# Editing a minibinder against a Rhizobacter DUF3297 protein

The target was a DUF3297 family protein from Rhizobacter sp., or possibly one domain of it.

Target sequence: MNEAKQAPDMPDRLSVDPRSPHHDAAVFEHEIGIRLNGKERFDVEEYCISEGWVKVPAGRALDRKGQPLTIKLKGKVEAFYR

Starting minibinder, 64 residues: QNLSREERLARSMYYPALYAYRMFVATGSRRVVEETKRYYRERMSPFAFRIFEREVERVFEENQ

Predicted structure:
Amino acid sequence: MNEAKQAPDMPDRLSVDPRSPHHDAAVFEHEIGIRLNGKERFDVEEYCISEGWVKVPAGRALDRKGQPLTIKLKGKVEAFYR
Amino acid sequence: QNLSREERLARSMYYPALYAYRMFVATGSRRVVEETKRYYRERMSPFAFRIFEREVERVFEENQ
């Protein structure tokens, strides 16, 4: 049954990792966009609007928690459905 | 616009598909891919899930 007729409210924090408590599969059933300081990025792996950051890839190695390395970029974050 | 709903959905599925690929590159294991498929099969429509599976195959093929 198709349950994704309406996009959910865009979350304050979202992760691409399905094991993260901040992952929401329903969001990814819709075309999304993410901006940092007004410039759209296409490599964001996690964001938080209220804290003002995005995480983007920073290499192919793992961090101590077993996830690919990222770098946190601070700024004004906007997330939207297209 | 010539983009179908199918194509728009594939663009969104790129995000989790690319993450799964990055986990594969870093670990040598398809565990995250399989866990994500299992997770999405229970939560997405069959149509959306099939698009996710196809996007995963595309990302893996294009990056090898």

The target's site combined nonpolar residues, including Val16, Phe28 and Pro68, with the acidic Asp17, Glu29, Glu31 and Glu45. The binder met it mainly through the first of three helices. All structures and outcomes here were predicted rather than measured, and real binding may differ. Each design was compared with its parent, the best design up to that point.

## p.Ser12Gln and p.Met13Trp

In binder helix 1, Ser12 hydrogen-bonded to the backbone of target Phe28 and His30, while Met13 grazed Phe28. Under p.Ser12Gln and p.Met13Trp, predicted affinity fell sharply. No reliable binding arrangement emerged, perhaps because the larger side chains crowded a close approach.

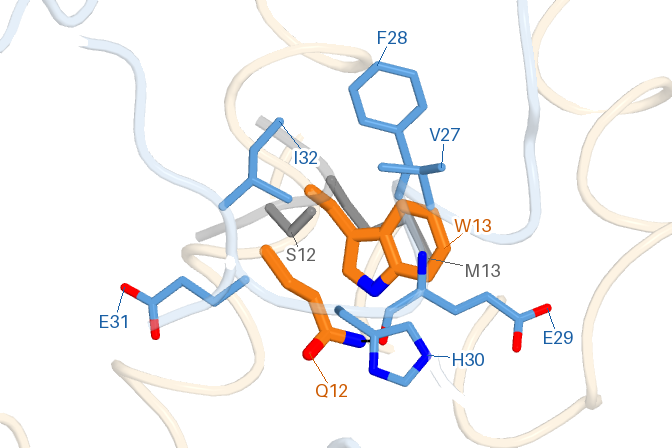
The p.Ser12Gln and p.Met13Trp edits near target Phe28 and His30, with old side chains gray, new ones orange and target residues blue. Dashes in these pictures mark polar contacts in a single prediction; only those that persist from model to model count as bonds in the text.

## p.Pro16Leu, p.Met23Gln and p.Arg43His

Binder Pro16 rested on target Phe28 and Met23 on target Pro68, while Arg43 skimmed target Ala25 and Glu29. With p.Pro16Leu, p.Met23Gln and p.Arg43His, predicted association was strongly favored, and this design became the parent. Leu16 reached target Val16 as well as Phe28, and Gln23 hydrogen-bonded to target Gln67; His43 stayed marginal. Fuller packing and a more regular helix 1 plausibly helped, though this comparison could not apportion credit.

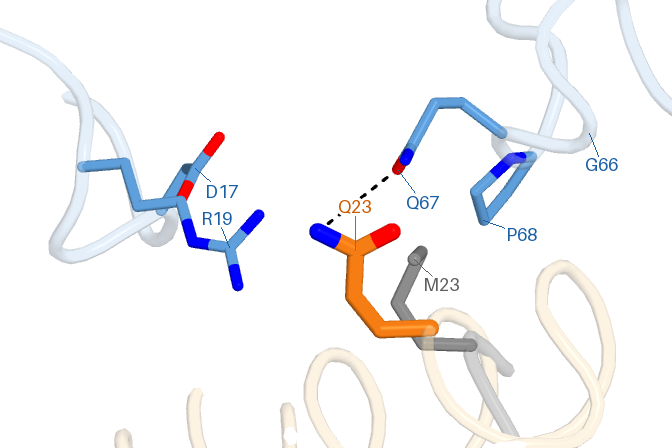
The p.Met23Gln edit beside target Gln67 and Pro68.

## p.Arg5Asn and p.Tyr19Asn

In helix 1, Arg5 had no lasting contact, whereas Tyr19 lay against target Val16, Asp17 and Glu45, hydrogen-bonding to Asp17. Engineered into the parent, p.Arg5Asn and p.Tyr19Asn greatly loosened modelled binding. The binder's placement became uncertain, probably because asparagine could not replace the ring's broad contact.

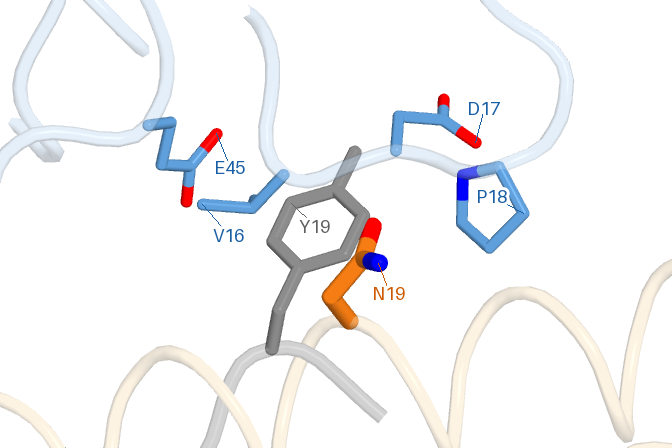
The p.Tyr19Asn edit among target Val16, Asp17 and Glu45.

## p.Tyr40Phe and p.Ala48Leu

Tyr40 in helix 2 touched target Ala25 and hydrogen-bonded to target His23; Ala48 in helix 3 met target Glu29. With p.Tyr40Phe and p.Ala48Leu, predicted binding was far weaker than the parent's. No dependable complex formed, and either the missing hydroxyl or leucine's bulk could have been responsible.

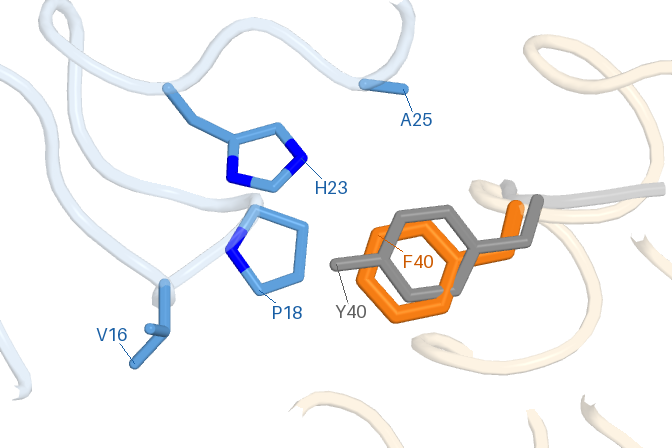
The p.Tyr40Phe edit near target His23 and Ala25, overlaid on the parent's pose.

## p.Arg5Leu, p.Met13Ile and p.Tyr40Met

Binder Arg5 lacked a steady partner, Met13 now touched target Glu29, and Tyr40 engaged target His23 and Ala25. The design carrying p.Arg5Leu, p.Met13Ile and p.Tyr40Met was predicted to be a much weaker binder. It could not be placed reliably, possibly reflecting the lost ring or a β-branched residue in helix 1.

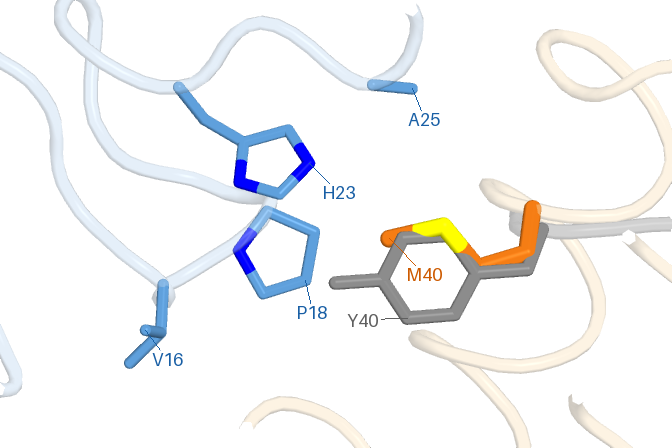
The p.Tyr40Met edit near target Pro18, His23 and Ala25.

## p.Arg5Glu, p.Ser12Arg and p.Arg22Tyr

Binder Arg22 formed a salt bridge with target Glu45 and hydrogen bonds to the target backbone at Gly59 and Leu69. Ser12 also bound target backbone, while Arg5 was free. The p.Arg5Glu, p.Ser12Arg and p.Arg22Tyr design lost much of its computed affinity. Its position was unresolved, plausibly because polar anchors along helix 1 disappeared together.

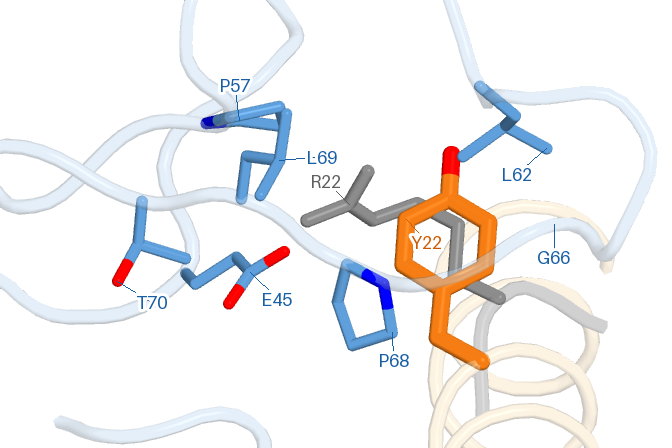
The p.Arg22Tyr edit among target Glu45, Pro57 and Leu69.

## p.Leu16Phe

Binder Leu16 sat against target Val16 and Phe28. Under p.Leu16Phe alone, predicted affinity dropped steeply. No trustworthy arrangement remained, suggesting that a rigid aromatic ring did not fit this nonpolar space.

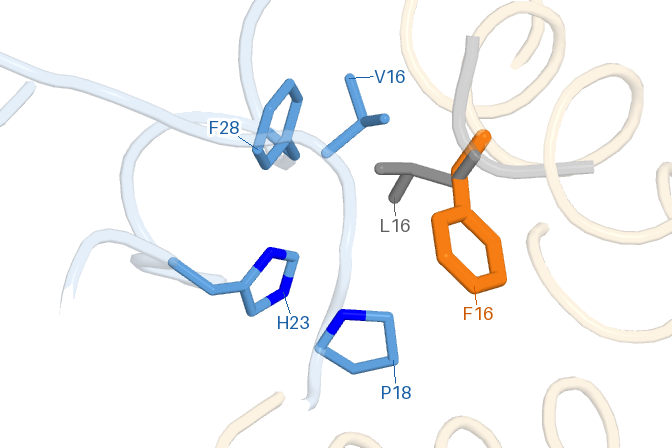
The p.Leu16Phe edit beside target Val16 and Phe28.

## p.Glu35Leu, p.Tyr39Val and p.Ala48Gln

In helix 2, Glu35 paired with target Arg19, and Tyr39 covered target Pro18 and His23; binder Ala48 touched target Glu29. With p.Glu35Leu, p.Tyr39Val and p.Ala48Gln, modelled association was strongly disfavored. The complex was poorly defined, perhaps through lost helix 2 contacts or crowding at position 48.

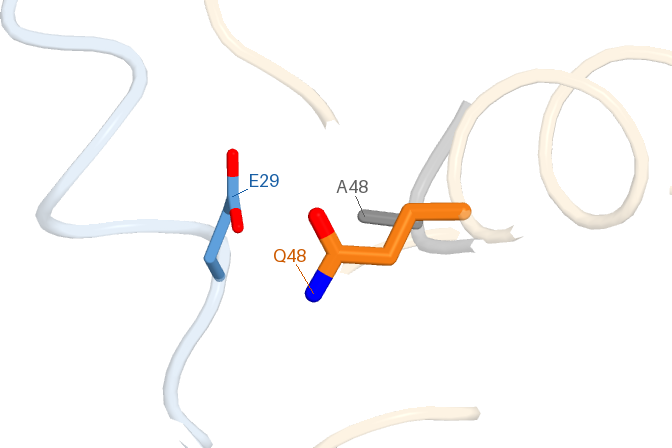
The p.Ala48Gln edit beside target Glu29, overlaid on the parent's pose.

## p.Ser12Glu, p.Met44Trp and p.Phe47Leu

Binder Ser12 bound target backbone, loop residue Met44 touched target Glu29, and Phe47 in helix 3 had no regular partner. Introducing p.Ser12Glu, p.Met44Trp and p.Phe47Leu greatly loosened predicted binding. Trp44 hydrogen-bonded to the backbone of target Ala25, but Glu12 merely leaned on target Phe28. Losing serine's hydrogen bonds may have outweighed the new contact.

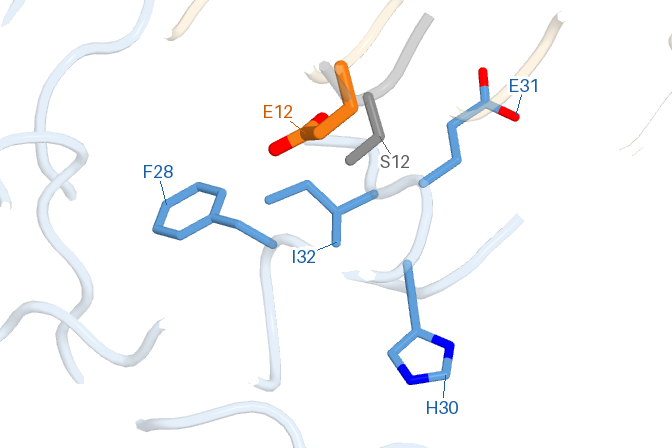
The p.Ser12Glu edit near target Phe28, His30 and Glu31.

## p.Glu61Arg

Glu61 in helix 3 made no persistent target contact. In the p.Glu61Arg design, predicted binding was stronger than in the parent, and the edit was kept. Arg61 found no partner either, and binder Arg8 lost its salt bridge to target Glu31. The contacts did not explain the gain.

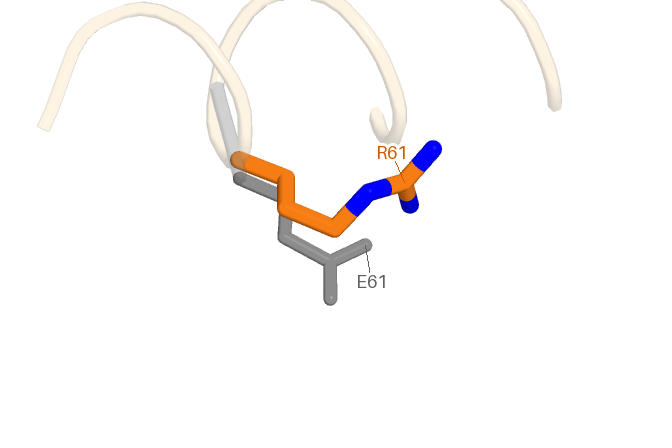
The p.Glu61Arg edit, with the old binder overlaid on the new pose and no target residue close enough to draw.

## p.Arg11Trp, p.Val25Ala and p.Met44Phe

Binder Arg11 formed a salt bridge with target Glu31, Val25 touched target Arg60, and Met44 met target Glu29. With p.Arg11Trp, p.Val25Ala and p.Met44Phe, the design was computed to be a far weaker binder. Phe44 spread across target Ala25, Phe28 and Glu29, but Trp11 only brushed Glu31, Ala25 disengaged, and binder Arg22 lost its bonds to target backbone. A weakened helix 1 interface seemed the likely cause.

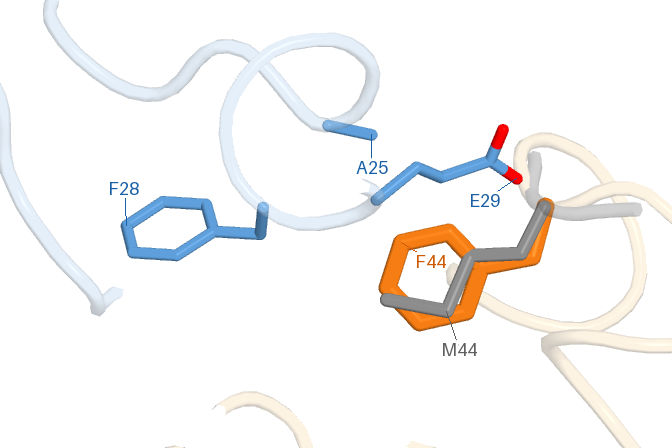
The p.Met44Phe edit beside target Ala25, Phe28 and Glu29.

## p.Leu9Lys and p.Met44Glu

Binder Leu9 and Met44 both lay against target Glu29. The p.Leu9Lys and p.Met44Glu design suffered a large loss of predicted affinity. The binder sat differently, with neither new residue holding a contact. Lost packing and repulsion between Glu44 and target Glu29 may have contributed.

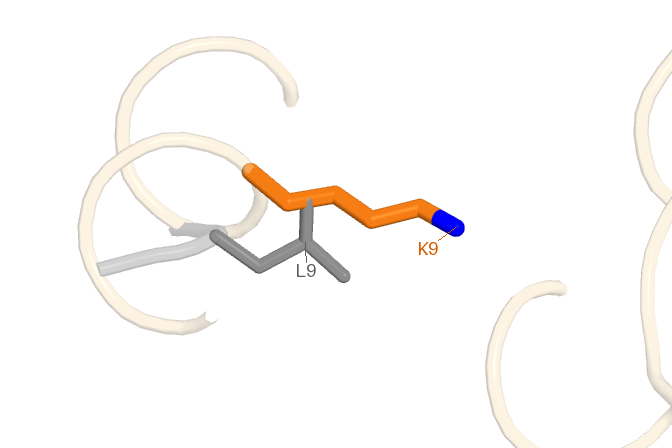
The p.Leu9Lys edit, with the old binder overlaid on the new pose and no target residue within drawing range.

## p.Leu16Glu, p.Arg22Asn and p.Tyr40Met

Binder Leu16 touched target Val16 and Phe28, Arg22 paired with target Glu45, and Tyr40 rested on target His23 and Ala25. Under p.Leu16Glu, p.Arg22Asn and p.Tyr40Met, expected affinity plunged. No credible placement emerged, plausibly because charge entered a nonpolar patch just as a salt bridge was removed.

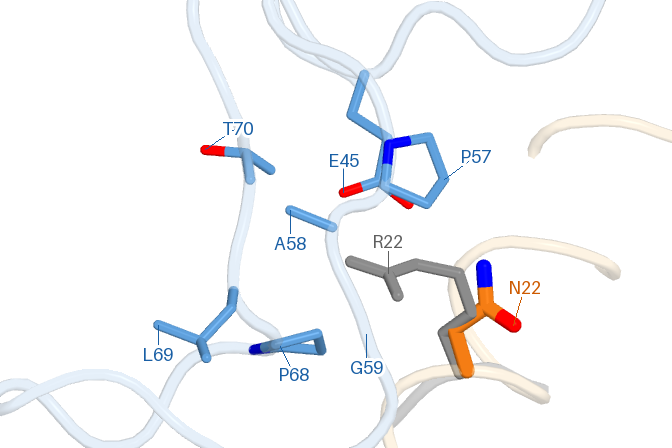
The p.Arg22Asn edit near target Glu45, Gly59 and Leu69, overlaid on the parent's pose.

## p.Leu16Pro

The p.Leu16Pro edit restored the starting residue where leucine touched target Val16 and Phe28. Predicted association was heavily disfavored relative to the parent. Proline reached only Phe28, and binder Ser45 lost a hydrogen bond to target Glu29. This isolated leucine's value, which probably lay in its reach and its suitability for a helix.

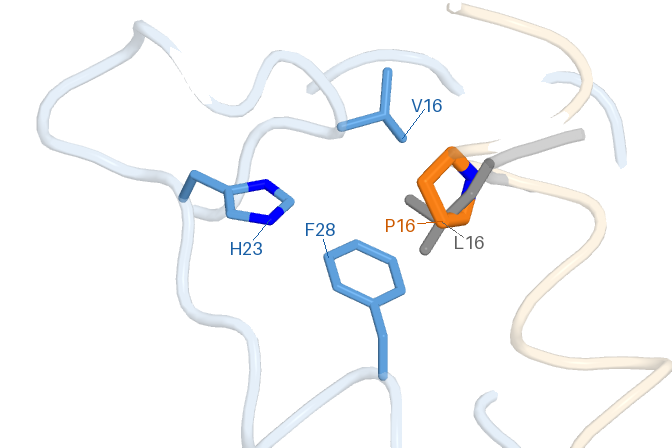
The p.Leu16Pro edit near target Val16, His23 and Phe28.

## p.Val25Asp, p.Ala26Arg and p.Tyr40Phe

Binder Val25 touched target Arg60, Ala26 met target Leu62, and Tyr40 lay on target His23 and Ala25. Together, p.Val25Asp, p.Ala26Arg and p.Tyr40Phe roughly preserved predicted binding, and the parent was retained. Asp25 formed a salt bridge with target Arg60 and Arg26 bound the backbone of target Gly59, but binder Arg22 lost its own bonds to target backbone, suggesting an even trade. Phe40 kept tyrosine's packing, which pointed toward p.Ala48Leu in the earlier loss involving p.Tyr40Phe.

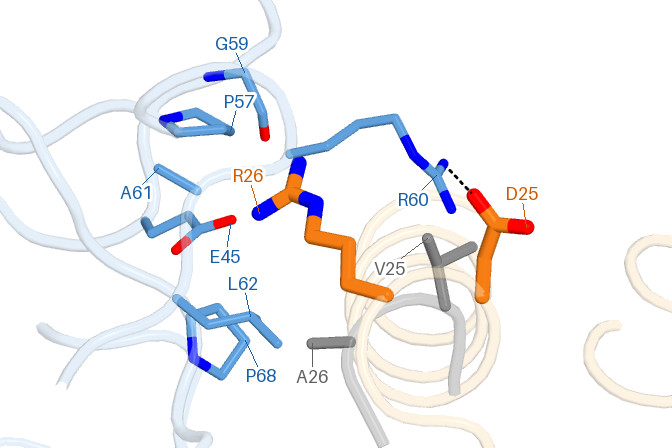
The p.Ala26Arg and p.Val25Asp edits near target Gly59, Arg60 and Pro68.

## p.Tyr40Gly

Binder Tyr40 still rested on target His23 and Ala25. In the p.Tyr40Gly design, modelled binding was weaker than in the parent. Gly40 held no contact, and neighboring interactions rearranged. The missing ring and a more flexible helix 2 were both plausible costs.

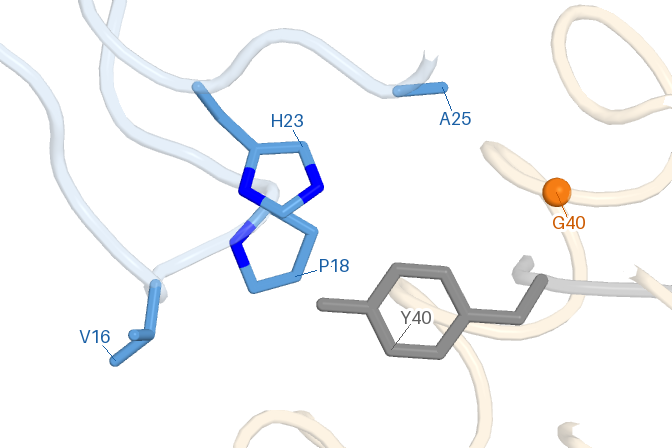
The p.Tyr40Gly edit near target His23 and Ala25.

## p.Tyr15Arg and p.Ile51Val

Tyr15 in helix 1 touched target Phe28, Ile32, Ile34 and Phe42 and hydrogen-bonded to the backbone of target Arg41; Ile51 in helix 3 had no stable contact. With p.Tyr15Arg and p.Ile51Val, the design was predicted to be a stronger binder and became the parent. Arg15 lay along target Val16 and Phe28 and bound the backbone of target Ile32, while binder Arg8 regained its salt bridge. Arginine's long stem and polar tip may have suited this spot, although Val51, still unengaged, could have contributed.

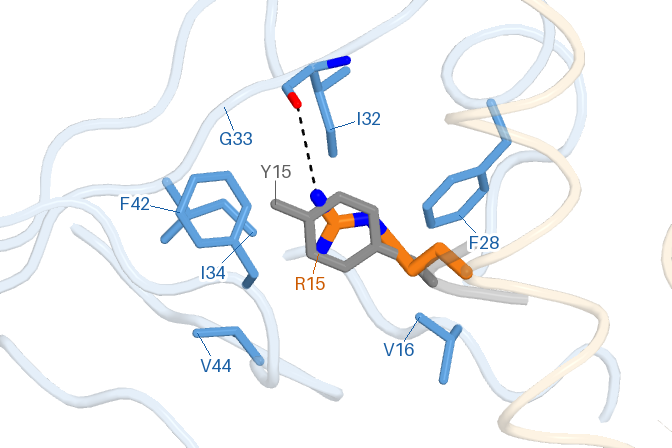
The p.Tyr15Arg edit among target Val16, Phe28 and Ile32.

## p.Arg15Leu, p.Tyr19Thr and p.Gln23Lys

Binder Arg15, Tyr19 and Gln23 hydrogen-bonded to target Ile32, Asp17 and Gln67, respectively. The p.Arg15Leu, p.Tyr19Thr and p.Gln23Lys design lost a great deal of predicted affinity. Lys23 formed a salt bridge with target Asp17, but Leu15 and Thr19 touched only target Val16. Binder Ser12 and Arg22 also lost bonds to target backbone, suggesting that helix 1 sat less snugly.

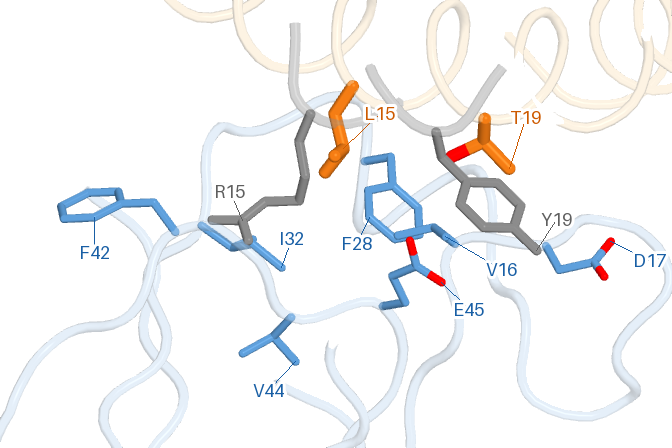
The p.Arg15Leu and p.Tyr19Thr edits near target Val16, Asp17 and Ile32.

## The final design and the target's preferences

The best design carried p.Tyr15Arg, p.Pro16Leu, p.Met23Gln, p.Arg43His, p.Ile51Val and p.Glu61Arg, and its predicted binding far exceeded that of the starting minibinder.

Final sequence: QNLSREERLARSMYRLALYAYRQFVATGSRRVVEETKRYYREHMSPFAFRVFEREVERVFRENQ

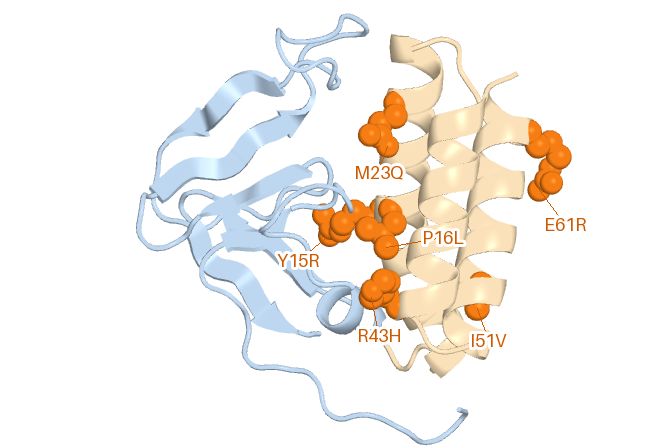
The final complex, with the target pale blue, the binder pale orange and side chains that differ from the start as orange spheres.

The predictions favored a helix 1 that covered target Val16 and Phe28 while hydrogen-bonding to exposed target backbone. The clearest preference was for leucine at binder position 16, over both proline and phenylalanine. Combined edits supported, less directly, a small hydrogen-bonding serine at 12, arginine at 15, tyrosine at 19 and a long, positive arginine at 22 facing target Glu45.

Elsewhere on the binder, the predictions favored an aromatic ring at 40, apparently with or without its hydroxyl, and arginine over glutamate at 61, outside the interface. They argued against enlarging Ser12 or Ala48, or placing charges at packing positions 9, 16 and 44, although these changes were never tested alone. New contacts brought no predicted gain when Ser12 or Arg22 lost hold of the target backbone.